# Swapping side chains in a minibinder against a DUF4296 protein

The target was a DUF4296 domain-containing protein from Ignavibacteriota, and the sequence used may represent one domain of it.

Target sequence: MKQVKKISLLILLLLTFCSEPKIKNPDVAKAYVDIMISREDFSYKLDTLALLRNEILGKYQLTNEEYETTIESLKSDEKAWEEFYKEVYKYLDSLKAEAGINN

The starting design was a minibinder of 94 residues: SKKAERRILVFELKFYKEVLKFLIKKAIKNAKKSKKGKNDKKAIKIDEAKIILRRIDRLLDILAAADDDDDDDDDDDDDDDVDEIFEALLELVD

Predicted structure:
């Protein structure tokens, strides 16, 4: 009985997480922000930037091709572009709050 | 279209400006906390970031002036402005 209740709780938690419809745009937007920030922190070391870009994309389980293709598609899809903006600024605001910075 | 490309460019410049402002504020806050931040090897260089911010503001002014002309079908003059903006962006990326 304890094992079944524990498994049921885990399944319920997984269903709650899997029910979120926001799939790939938030991950690409987060990668975009992280890459921009890293570029400004490491602007003098091009080799380090390339490794860090790959590490950031790997964190979000993105290949370079998936990332670049998604960014390019945003330039031709005004609705996707608007949603991308919302996710980009939402994530940047969360980073500001985490660092204790307002504005 | 070139209008859509300009809008994308304005967004990218405004976002880049916000990232730089964030990193400057973070560097200032960290310096206050750590009294010169002996672990600031990764910290943004504030003076260089402020120079880049001024360049971004000039680019945004150029882009705003192009939109004020309000010539939706005028292809001739906009091409020169787009090329200038593109070259300035290549310098920022470098």
């Amino acid at each position: 009985m304890k094992q079944v209740k524990k498994i049921s709780l885990l399944i319920l938690l997984l269903l709650t997480f899997c029910s979120e419809p926001k799939i790939k745009n938030p991950d690409v937007a987060k990668a975009y922000v992280d890459i921009m920030i890293s570029r400004e922190d490491f602007s003098y070391k091009l080799d380090t930037l390339a490794l860090l870009r790959n590490e950031i994309l790997g964190k979000y389980q993105l290949t370079n091709e998936e990332y670049e293709t998604t960014i390019e598609s945003l330039k031709s899809d005004e609705k996707a572009w608007e949603e991308f903006y919302k996710e980009v600024y939402k994530y940047l605001d969360s980073l500001k709050a985490e660092a204790g910075i307002n504005n | 279209s070139k209008k859509a490309e300009r809008r994308i460019l304005v967004f990218e410049l405004k976002f880049y400006k916000e990232v730089l402002k964030f990193l400057i504020k973070k560097a200032i806050k960290n310096a206050k906390k750590s009294k010169k931040g002996k672990n600031d090897k990764k910290a943004i260089k504030i003076d260089e970031a402020k120079i880049i911010l001024r360049r971004i503001d000039r680019l945004l002014d150029i882009l705003a002036a192009a939109d004020d002309d309000d010539d939706d079908d005028d292809d001739d003059d906009d091409d020169d402005d787009v090329d200038e903006i593109f070259e300035a962006l290549l310098e920022l990326v470098d």

The site on the target was largely helical. It offered an aromatic and aliphatic surface that included Tyr32, Met36, Ile37, Trp81, Tyr85, Val88, Tyr89 and Leu92, along with charged residues such as Glu40, Lys75 and Lys96. The binder's first helix lay along this surface, while its second helix touched target Phe42 and Tyr44.

All structures here were predicted, and every outcome was computed from the modelled interface rather than measured. Each step applied its swaps to the best design so far and was compared with that design.

## Step 1: Val19Gln/Lys45Ile

Val19, on the binder's first helix, rested against target Met36 and Ile37, and Lys45, on the second, lay against target Tyr44. Predicted binding was reduced, so the starting design stayed. The variant could not be placed reliably on the target. Polar glutamine may have been a poor match for two hydrophobic neighbors, although the other swap could also have contributed.

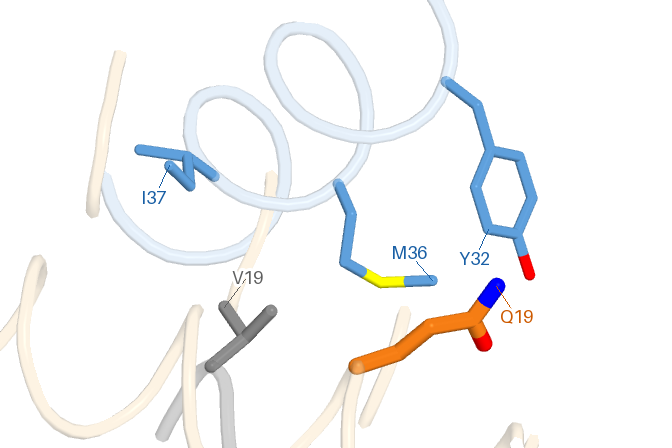
Val19Gln laid onto the earlier design's pose, with the old side chain in gray, the new one in orange, and target Tyr32, Met36 and Ile37 in blue. These views use one predicted model apiece and draw its polar contacts as dashes; some don't hold up in repeat predictions, and the text doesn't count them.

## Step 2: Phe15Leu/Glu18Phe

Binder Phe15 sat among target Tyr32, Val33, Met36, Val88 and Leu92. Binder Glu18 touched target Tyr89 and formed a salt bridge, a pairing of opposite charges, with target Lys96. The variant underperformed in silico and was dropped. No dependable pose emerged, but replacing a charged partner of the lysine with a bulky nonpolar ring was one plausible cost.

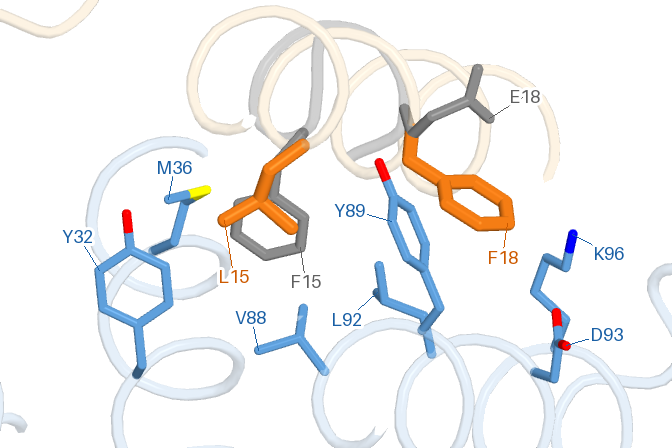
Phe15Leu/Glu18Phe beside target Tyr32, Met36, Val88, Tyr89, Leu92 and Lys96.

## Step 3: Val19Tyr/Leu23Val

Binder Val19 contacted target Met36 and Ile37, and binder Leu23, a helical turn further on, contacted target Glu40. This pair was predicted to be harmful and was not kept. Its placement was uncertain. Tyrosine may have needed more room than valine had occupied, or the shortened side chain at position 23 may have fallen short of the target.

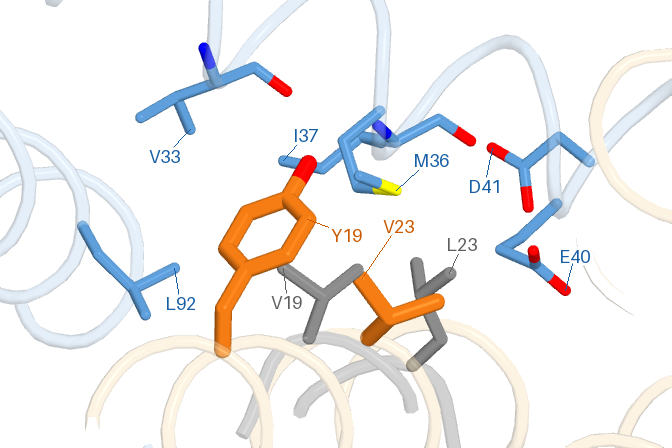
Val19Tyr/Leu23Val laid onto the earlier design's pose, near target Met36, Ile37, Glu40 and Asp41.

## Step 4: Phe22Val/Leu23His

The ring of binder Phe22 reached target Ile37, Leu92, Leu95, Lys96 and Ile101, while binder Leu23 lay on target Glu40. Predicted binding fell, leaving the starting design in place. Without a trustworthy pose the cause stayed open, though a small valine would be expected to cover much less of that broad patch.

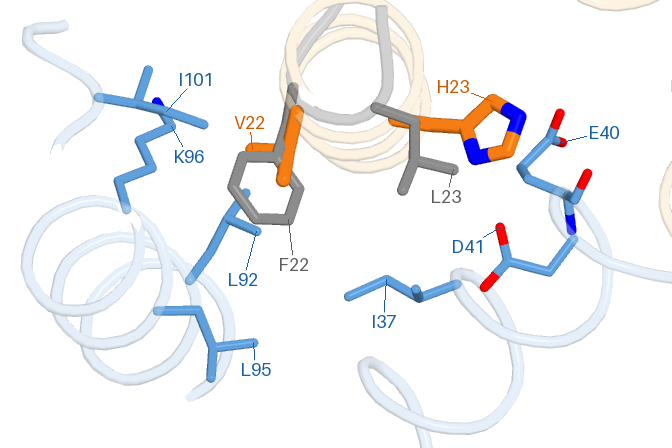
Phe22Val/Leu23His with target Ile37, Glu40, Leu92, Leu95, Lys96 and Ile101.

## Step 5: Phe15Leu/Phe22Tyr

Binder Phe15 occupied the hydrophobic patch around target Tyr32, Met36 and Val88, and binder Phe22 covered the one around target Leu95 and Ile101. Predicted binding improved, and this variant became the best design so far.

Leu15 kept target Tyr32, Met36 and Val88, gave up Val33 and Leu92, and met target Tyr89 through both packing and a hydrogen bond from its own backbone. Tyr22 retained the partners of the old ring. The smaller, more flexible leucine may have let the helix settle more comfortably. Since Phe15Leu also appeared in step 2, the accompanying swap evidently mattered.

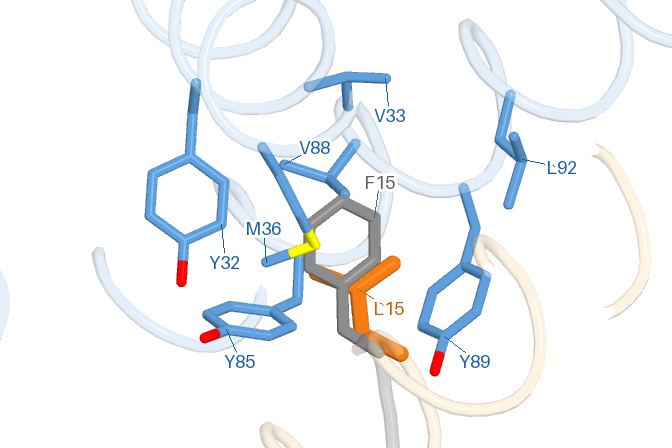
Phe15Leu among target Tyr32, Val33, Met36, Tyr85, Val88, Tyr89 and Leu92.

## Step 6: Phe11Thr/Glu18Asp

Binder Phe11 leaned on target Trp81 and Tyr85, and binder Glu18 touched target Tyr89 while pairing with target Lys96. The variant outperformed the best design so far in silico, and both swaps were carried forward.

Thr11 lay against target Tyr85 and hydrogen-bonded to it through the binder backbone. Asp18 lacked the salt bridge but added a hydrogen bond to target Tyr89. Elsewhere, binder Glu12 gained a salt bridge with target Lys75, and binder Tyr22 lost target Ile37. Shorter polar residues may have suited the target's tyrosines, which offer hydroxyl groups as well as rings, but neither swap was tested alone.

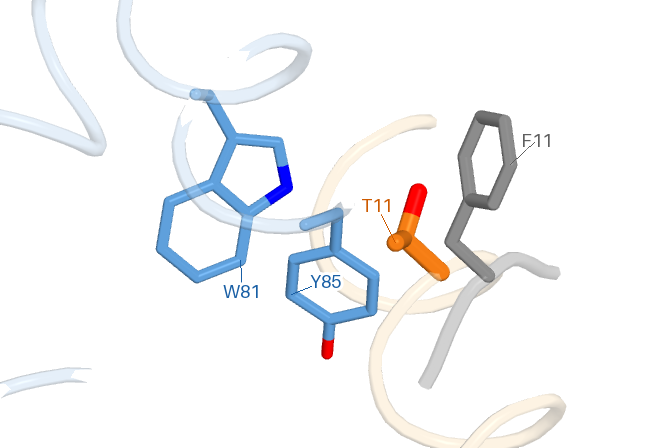
Phe11Thr next to target Trp81 and Tyr85.

## Step 7: Leu20Asn/Lys26Glu

Binder Leu20 rested on target Glu40, and binder Lys26 only grazed target Ile101. With predicted binding reduced, the pair was set aside. Asn20 still touched target Glu40 and Glu26 settled against target Ile101, but the backbone hydrogen bond from binder Thr11 to target Tyr85 disappeared. The local contacts offered no clear explanation.

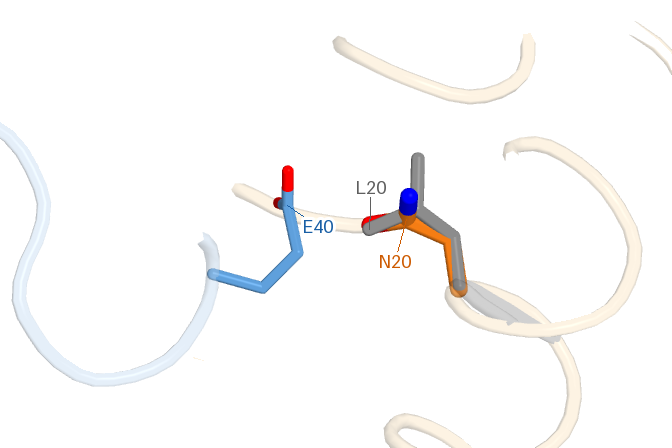
Leu20Asn beside target Glu40.

## Step 8: Tyr22Leu/Leu23His

Binder Tyr22 spanned target Leu92, Leu95, Lys96 and Ile101, and binder Leu23 met target Glu40. The variant underperformed in silico by a wide margin and was discarded.

Leu22 reached only target Lys96 and Ile101, and His23 merely brushed target Glu40 and Asp41. Binder Lys29 also lost its hydrogen bond to the backbone of target Gly100. Thinner packing at this end of the helix probably outweighed the new contacts of binder Glu12 with target Tyr32 and Trp81.

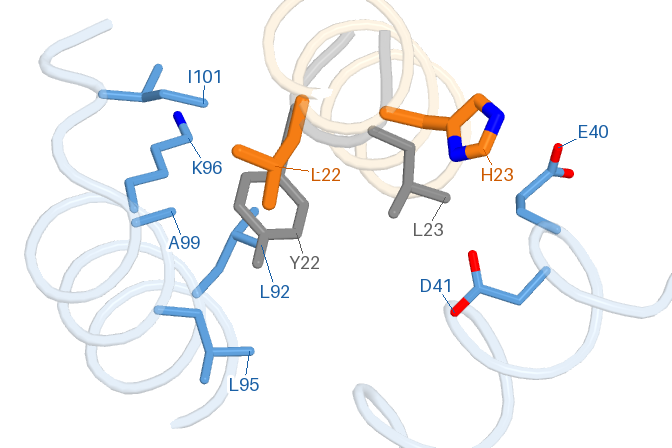
Tyr22Leu/Leu23His with target Glu40, Asp41, Leu92, Leu95, Lys96 and Ile101.

## Step 9: Tyr22Phe/Lys42Ile

Binder Tyr22 covered the patch around target Leu92 and Leu95, while Lys42, on the binder's second helix, made slight contact with target Asp41. Predicted binding was essentially unchanged, and the swaps were not adopted. Phe22 kept the tyrosine's partners and added target Ala99, whereas Ile42 had no consistent contact. This suggested that the ring at position 22 mattered more than its hydroxyl.

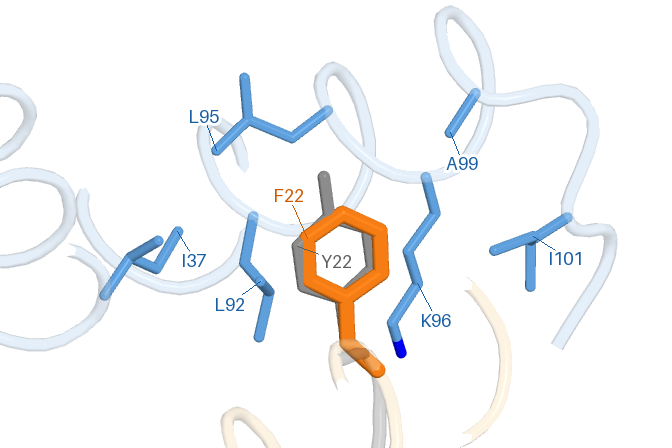
Tyr22Phe near target Leu92, Leu95, Lys96, Ala99 and Ile101.

## Step 10: Lys25Glu/Glu48Arg

Binder Lys25 lay along target Ile101 and hydrogen-bonded to the backbone of target Asn103. Glu48, on the binder's second helix, had no regular partner on the target. These charge reversals were predicted to be harmful and were dropped.

Glu25 kept the packing but lost the hydrogen bond, plausibly because a carboxylate cannot replace lysine as a donor. Arg48 reached target Phe42 and hydrogen-bonded to target Tyr44, so added contacts alone did not ensure a better prediction.

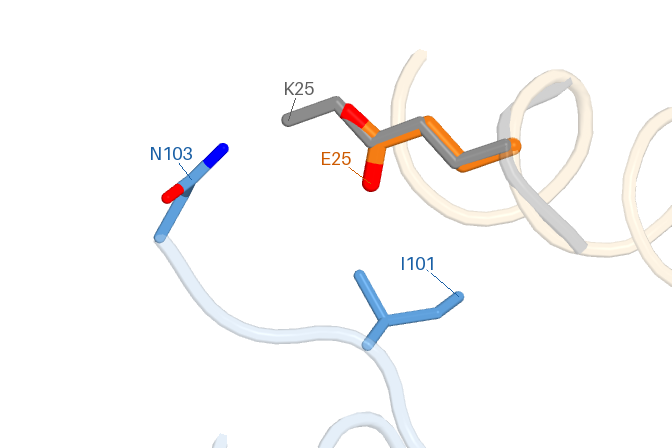
Lys25Glu beside target Ile101 and Asn103.

## Step 11: Leu20Arg/Lys25His

Binder Leu20 touched target Glu40, and binder Lys25 engaged target Ile101 and the backbone of Asn103. The variant underperformed in silico, and the best design so far stood. Arg20 formed a salt bridge with target Glu40, while His25 kept only the Ile101 contact. Exposed salt bridges compete with water and often yield little, so this one may not have repaid the lost leucine packing and lysine hydrogen bond.

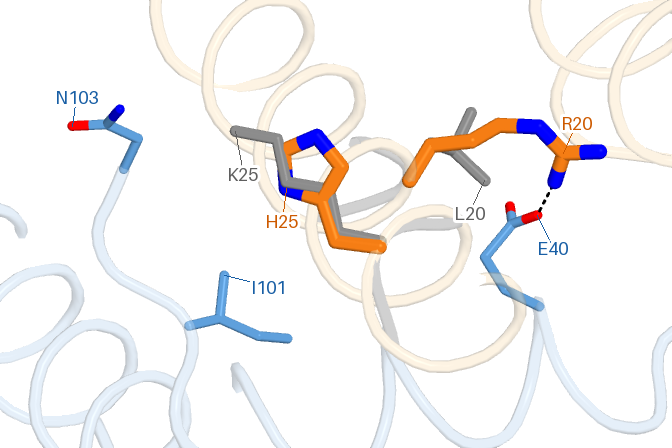
Leu20Arg/Lys25His with target Glu40, Ile101 and Asn103.

## Step 12: Leu23Phe/Ile52Ala

Binder Leu23 sat against target Glu40, which Ile52 of the binder's second helix only skimmed. Predicted binding was reduced, and neither swap was retained. Phe23 covered target Glu40 and Asp41, and Ala52 made no lasting target contact. Further contacts appeared, including binder Tyr22 with target Ile37, so the interface did not readily account for the decline.

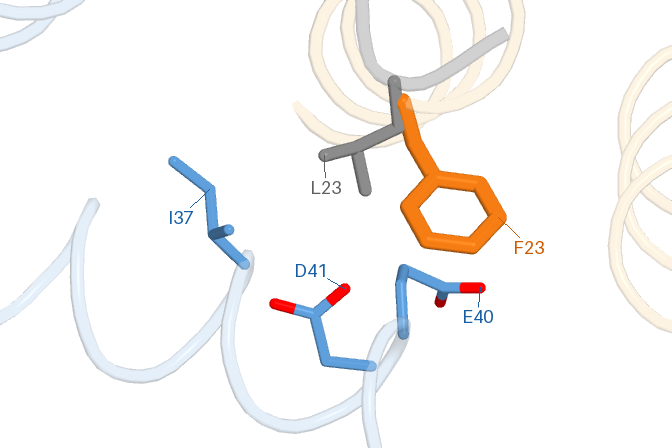
Leu23Phe near target Ile37, Glu40 and Asp41.

## Step 13: Leu15Tyr/Glu48Ile

Binder Leu15 was by now surrounded by target Tyr32, Met36, Tyr85, Val88 and Tyr89, while binder Glu48 had no stable target contact. The combination was predicted to be harmful and was left behind.

Tyr15 exchanged packing against target Tyr89 for a backbone hydrogen bond to it, and Ile48 found no target partner. Binder Thr11 lost its bond to target Tyr85, and binder Val19 lost target Ile37. The larger ring may have nudged these neighbors out of position.

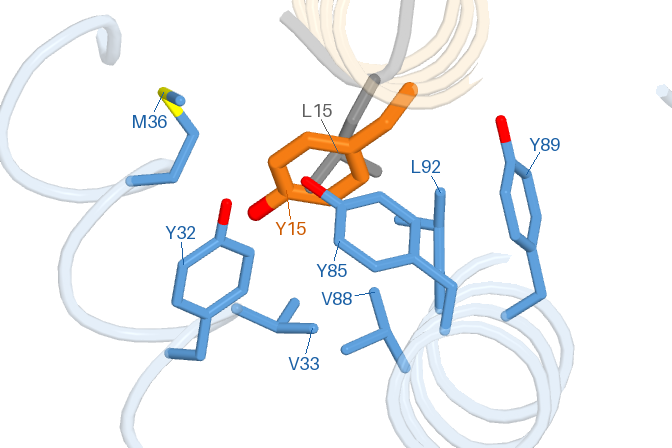
Leu15Tyr among target Tyr32, Met36, Tyr85, Val88 and Tyr89.

## Step 14: Leu15Ala/Asp18Ser

Binder Leu15 filled the target's central hydrophobic patch, and binder Asp18 both touched and hydrogen-bonded to target Tyr89. The variant underperformed in silico and was not kept. Ala15 reached only target Tyr85, and Ser18 touched target Tyr89 without the hydrogen bond. Both side chains were probably too short to reproduce the earlier interactions.

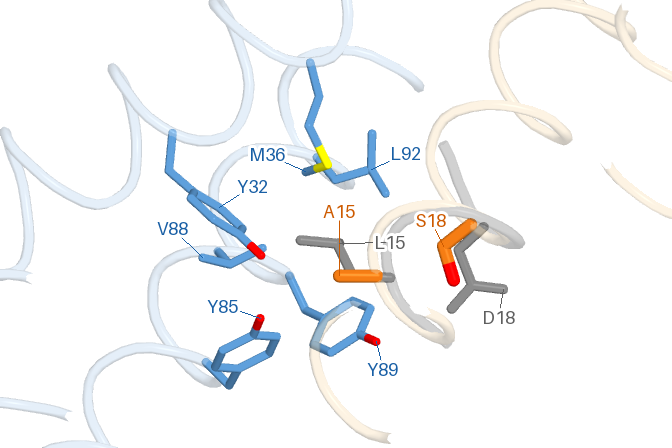
Leu15Ala/Asp18Ser with target Tyr32, Met36, Tyr85, Val88 and Tyr89.

## Step 15: Tyr16His/Ala43Leu

Binder Tyr16 lay against target Met36 and Glu40 and hydrogen-bonded to the latter. Ala43, on the binder's second helix, had no persistent target contact. Predicted binding declined, so the pair was rejected.

The binder adopted a different pose, with His16 touching target Ile7, Ser8, Ile11 and Tyr89 and hydrogen-bonding to the serine and tyrosine. Leu43 remained unengaged. Tyrosine's reach to target Glu40 may have helped to hold the original placement.

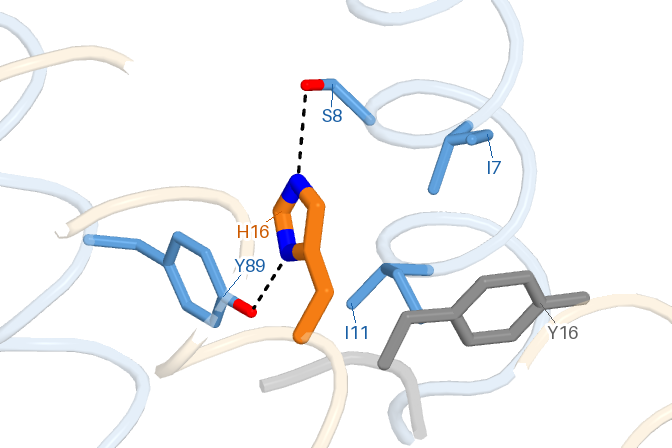
Tyr16His with the old binder laid onto the new pose, near target Ile7, Ser8, Ile11 and Tyr89.

## Step 16: Arg7Phe/Lys41Met

Arg7, early in the binder's first helix, formed a salt bridge with target Glu78, and Lys41, in the second, lightly touched target Ser43. The pair was predicted to be harmless but brought no clear gain, and it was not adopted.

Phe7 lay across target Glu78, Trp81 and Glu82, while Met41 had no regular target partner. Binder Glu12 gained target Trp81, and binder Thr11 lost its backbone bond to target Tyr85. The new packing may have roughly balanced the lost polar contacts.

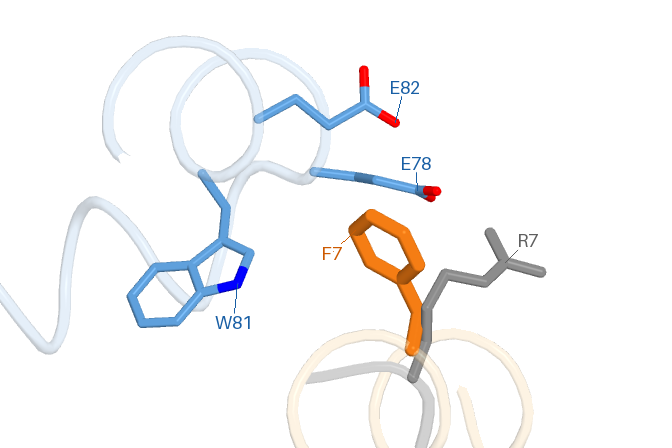
Arg7Phe beside target Glu78, Trp81 and Glu82.

## Step 17: Leu15Glu/Tyr16Gly

Binder Leu15 nestled among target Tyr32, Met36, Tyr85, Val88 and Tyr89, and binder Tyr16 bridged target Met36 and Glu40. Predicted binding was sharply reduced, and the variant was discarded. Modelling gave no convincing pose. Burying a charge among hydrophobic residues is costly, and glycine both removes a side chain and destabilizes helices, so either swap could have been responsible.

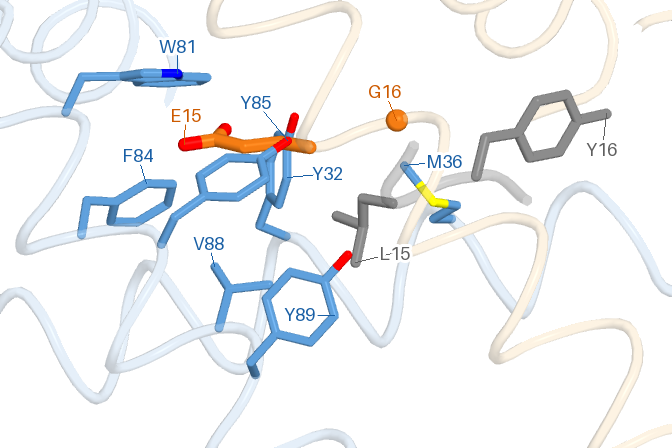
Leu15Glu/Tyr16Gly laid onto the earlier design's pose, with target Tyr32, Met36, Tyr85, Val88 and Tyr89.

## Step 18: Thr11Leu/Leu15Thr

Binder Thr11 engaged target Tyr85 through packing and a backbone hydrogen bond, and binder Leu15 occupied the central patch one turn away. Exchanging them was predicted to be very harmful, and the best design so far remained.

Leu11 touched target Trp81 and Tyr85 without the hydrogen bond. Thr15 kept only target Met36 and Tyr85, and binder Val19 lost target Ile37. The composition was identical, which suggested that leucine's hydrophobic bulk was needed specifically at position 15.

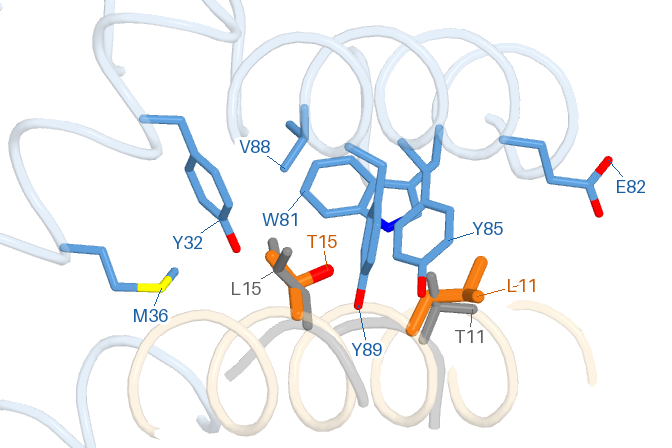
Thr11Leu/Leu15Thr with the old binder laid onto the new pose, near target Tyr32, Met36, Trp81, Tyr85, Val88 and Tyr89.

## Step 19: Arg7Phe/Asp75Ala

Binder Arg7 paired with target Glu78, while Asp75, in an acidic binder loop, had no consistent contact with the target. Predicted binding improved, and both swaps were kept.

Phe7 again covered target Glu78, Trp81 and Glu82, and binder Thr11 and Glu12 both gained packing against that tryptophan. Ala75 stayed off the interface. Closer packing around target Trp81 may have helped, but Arg7Phe had brought no net gain in step 16. Either Lys41Met had masked a benefit or Asp75Ala contributed indirectly, and the contacts could not settle which.

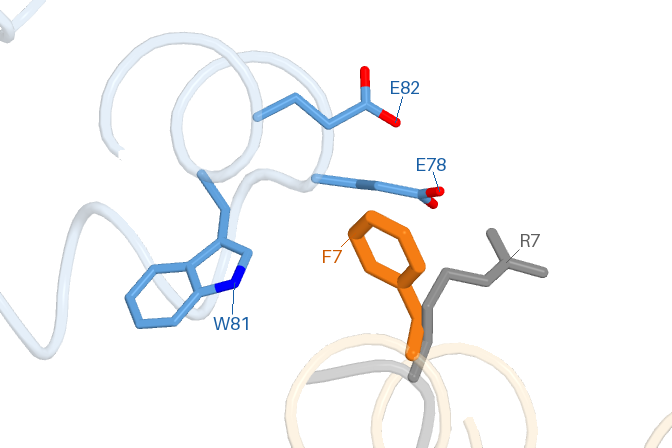
Arg7Phe with target Glu78, Trp81 and Glu82.

## The resulting design

The design from step 19 was the overall best, carrying Arg7Phe/Phe11Thr/Phe15Leu/Glu18Asp/Phe22Tyr/Asp75Ala. It far outperformed the starting design in silico, and its interface was predicted with confidence.

Final sequence: SKKAERFILVTELKLYKDVLKYLIKKAIKNAKKSKKGKNDKKAIKIDEAKIILRRIDRLLDILAAADDDDDDDDADDDDDDVDEIFEALLELVD

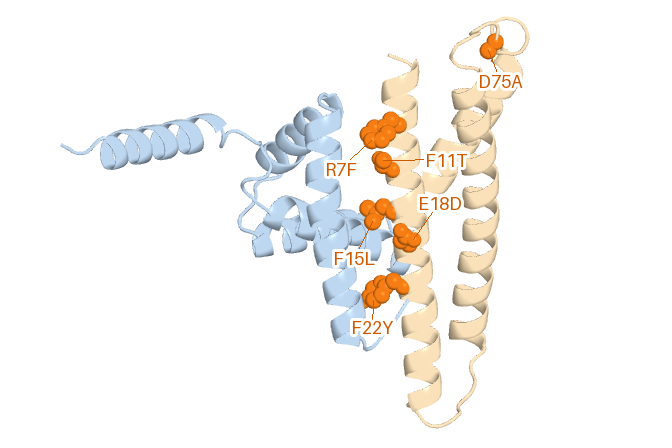
The whole final complex, with the target in pale blue, the binder in pale orange, and side chains that differ from the start as orange spheres.

## What this target wants from a binder

The predictions favored an interface carried by one helix, although the paired swaps make each positional preference an inference. At its center, binder position 15 did best as leucine, set among target Tyr32, Met36, Tyr85, Val88 and Tyr89. Position 22 favored an aromatic ring, tyrosine or phenylalanine, over target Leu92, Leu95, Lys96 and Ile101. Between them, binder Tyr16 hydrogen-bonded to target Glu40, and the compact binder Val19 met target Met36 and Leu92.

Short polar residues were favored together at binder positions 11 and 18. In the final model, Thr11 hydrogen-bonded to target Trp81 and Asp18 to target Tyr89. Binder Phe7 added packing at Trp81 and was favored in combination with Asp75Ala. The best design also kept Leu20 and Leu23 against target Glu40, Lys25 against target Ile101, and Lys29 bonded to the backbone of target Ala99 and Gly100.

The predictions disfavored variants with small, polar or charged residues or tyrosine at binder position 15, and those that lost the ring at 22 or the tyrosine at 16. They also argued against larger polar residues at 19 and against the replacements tried at 20, 23 and 25, even when these variants gained a salt bridge or extra contacts at the edge of the site.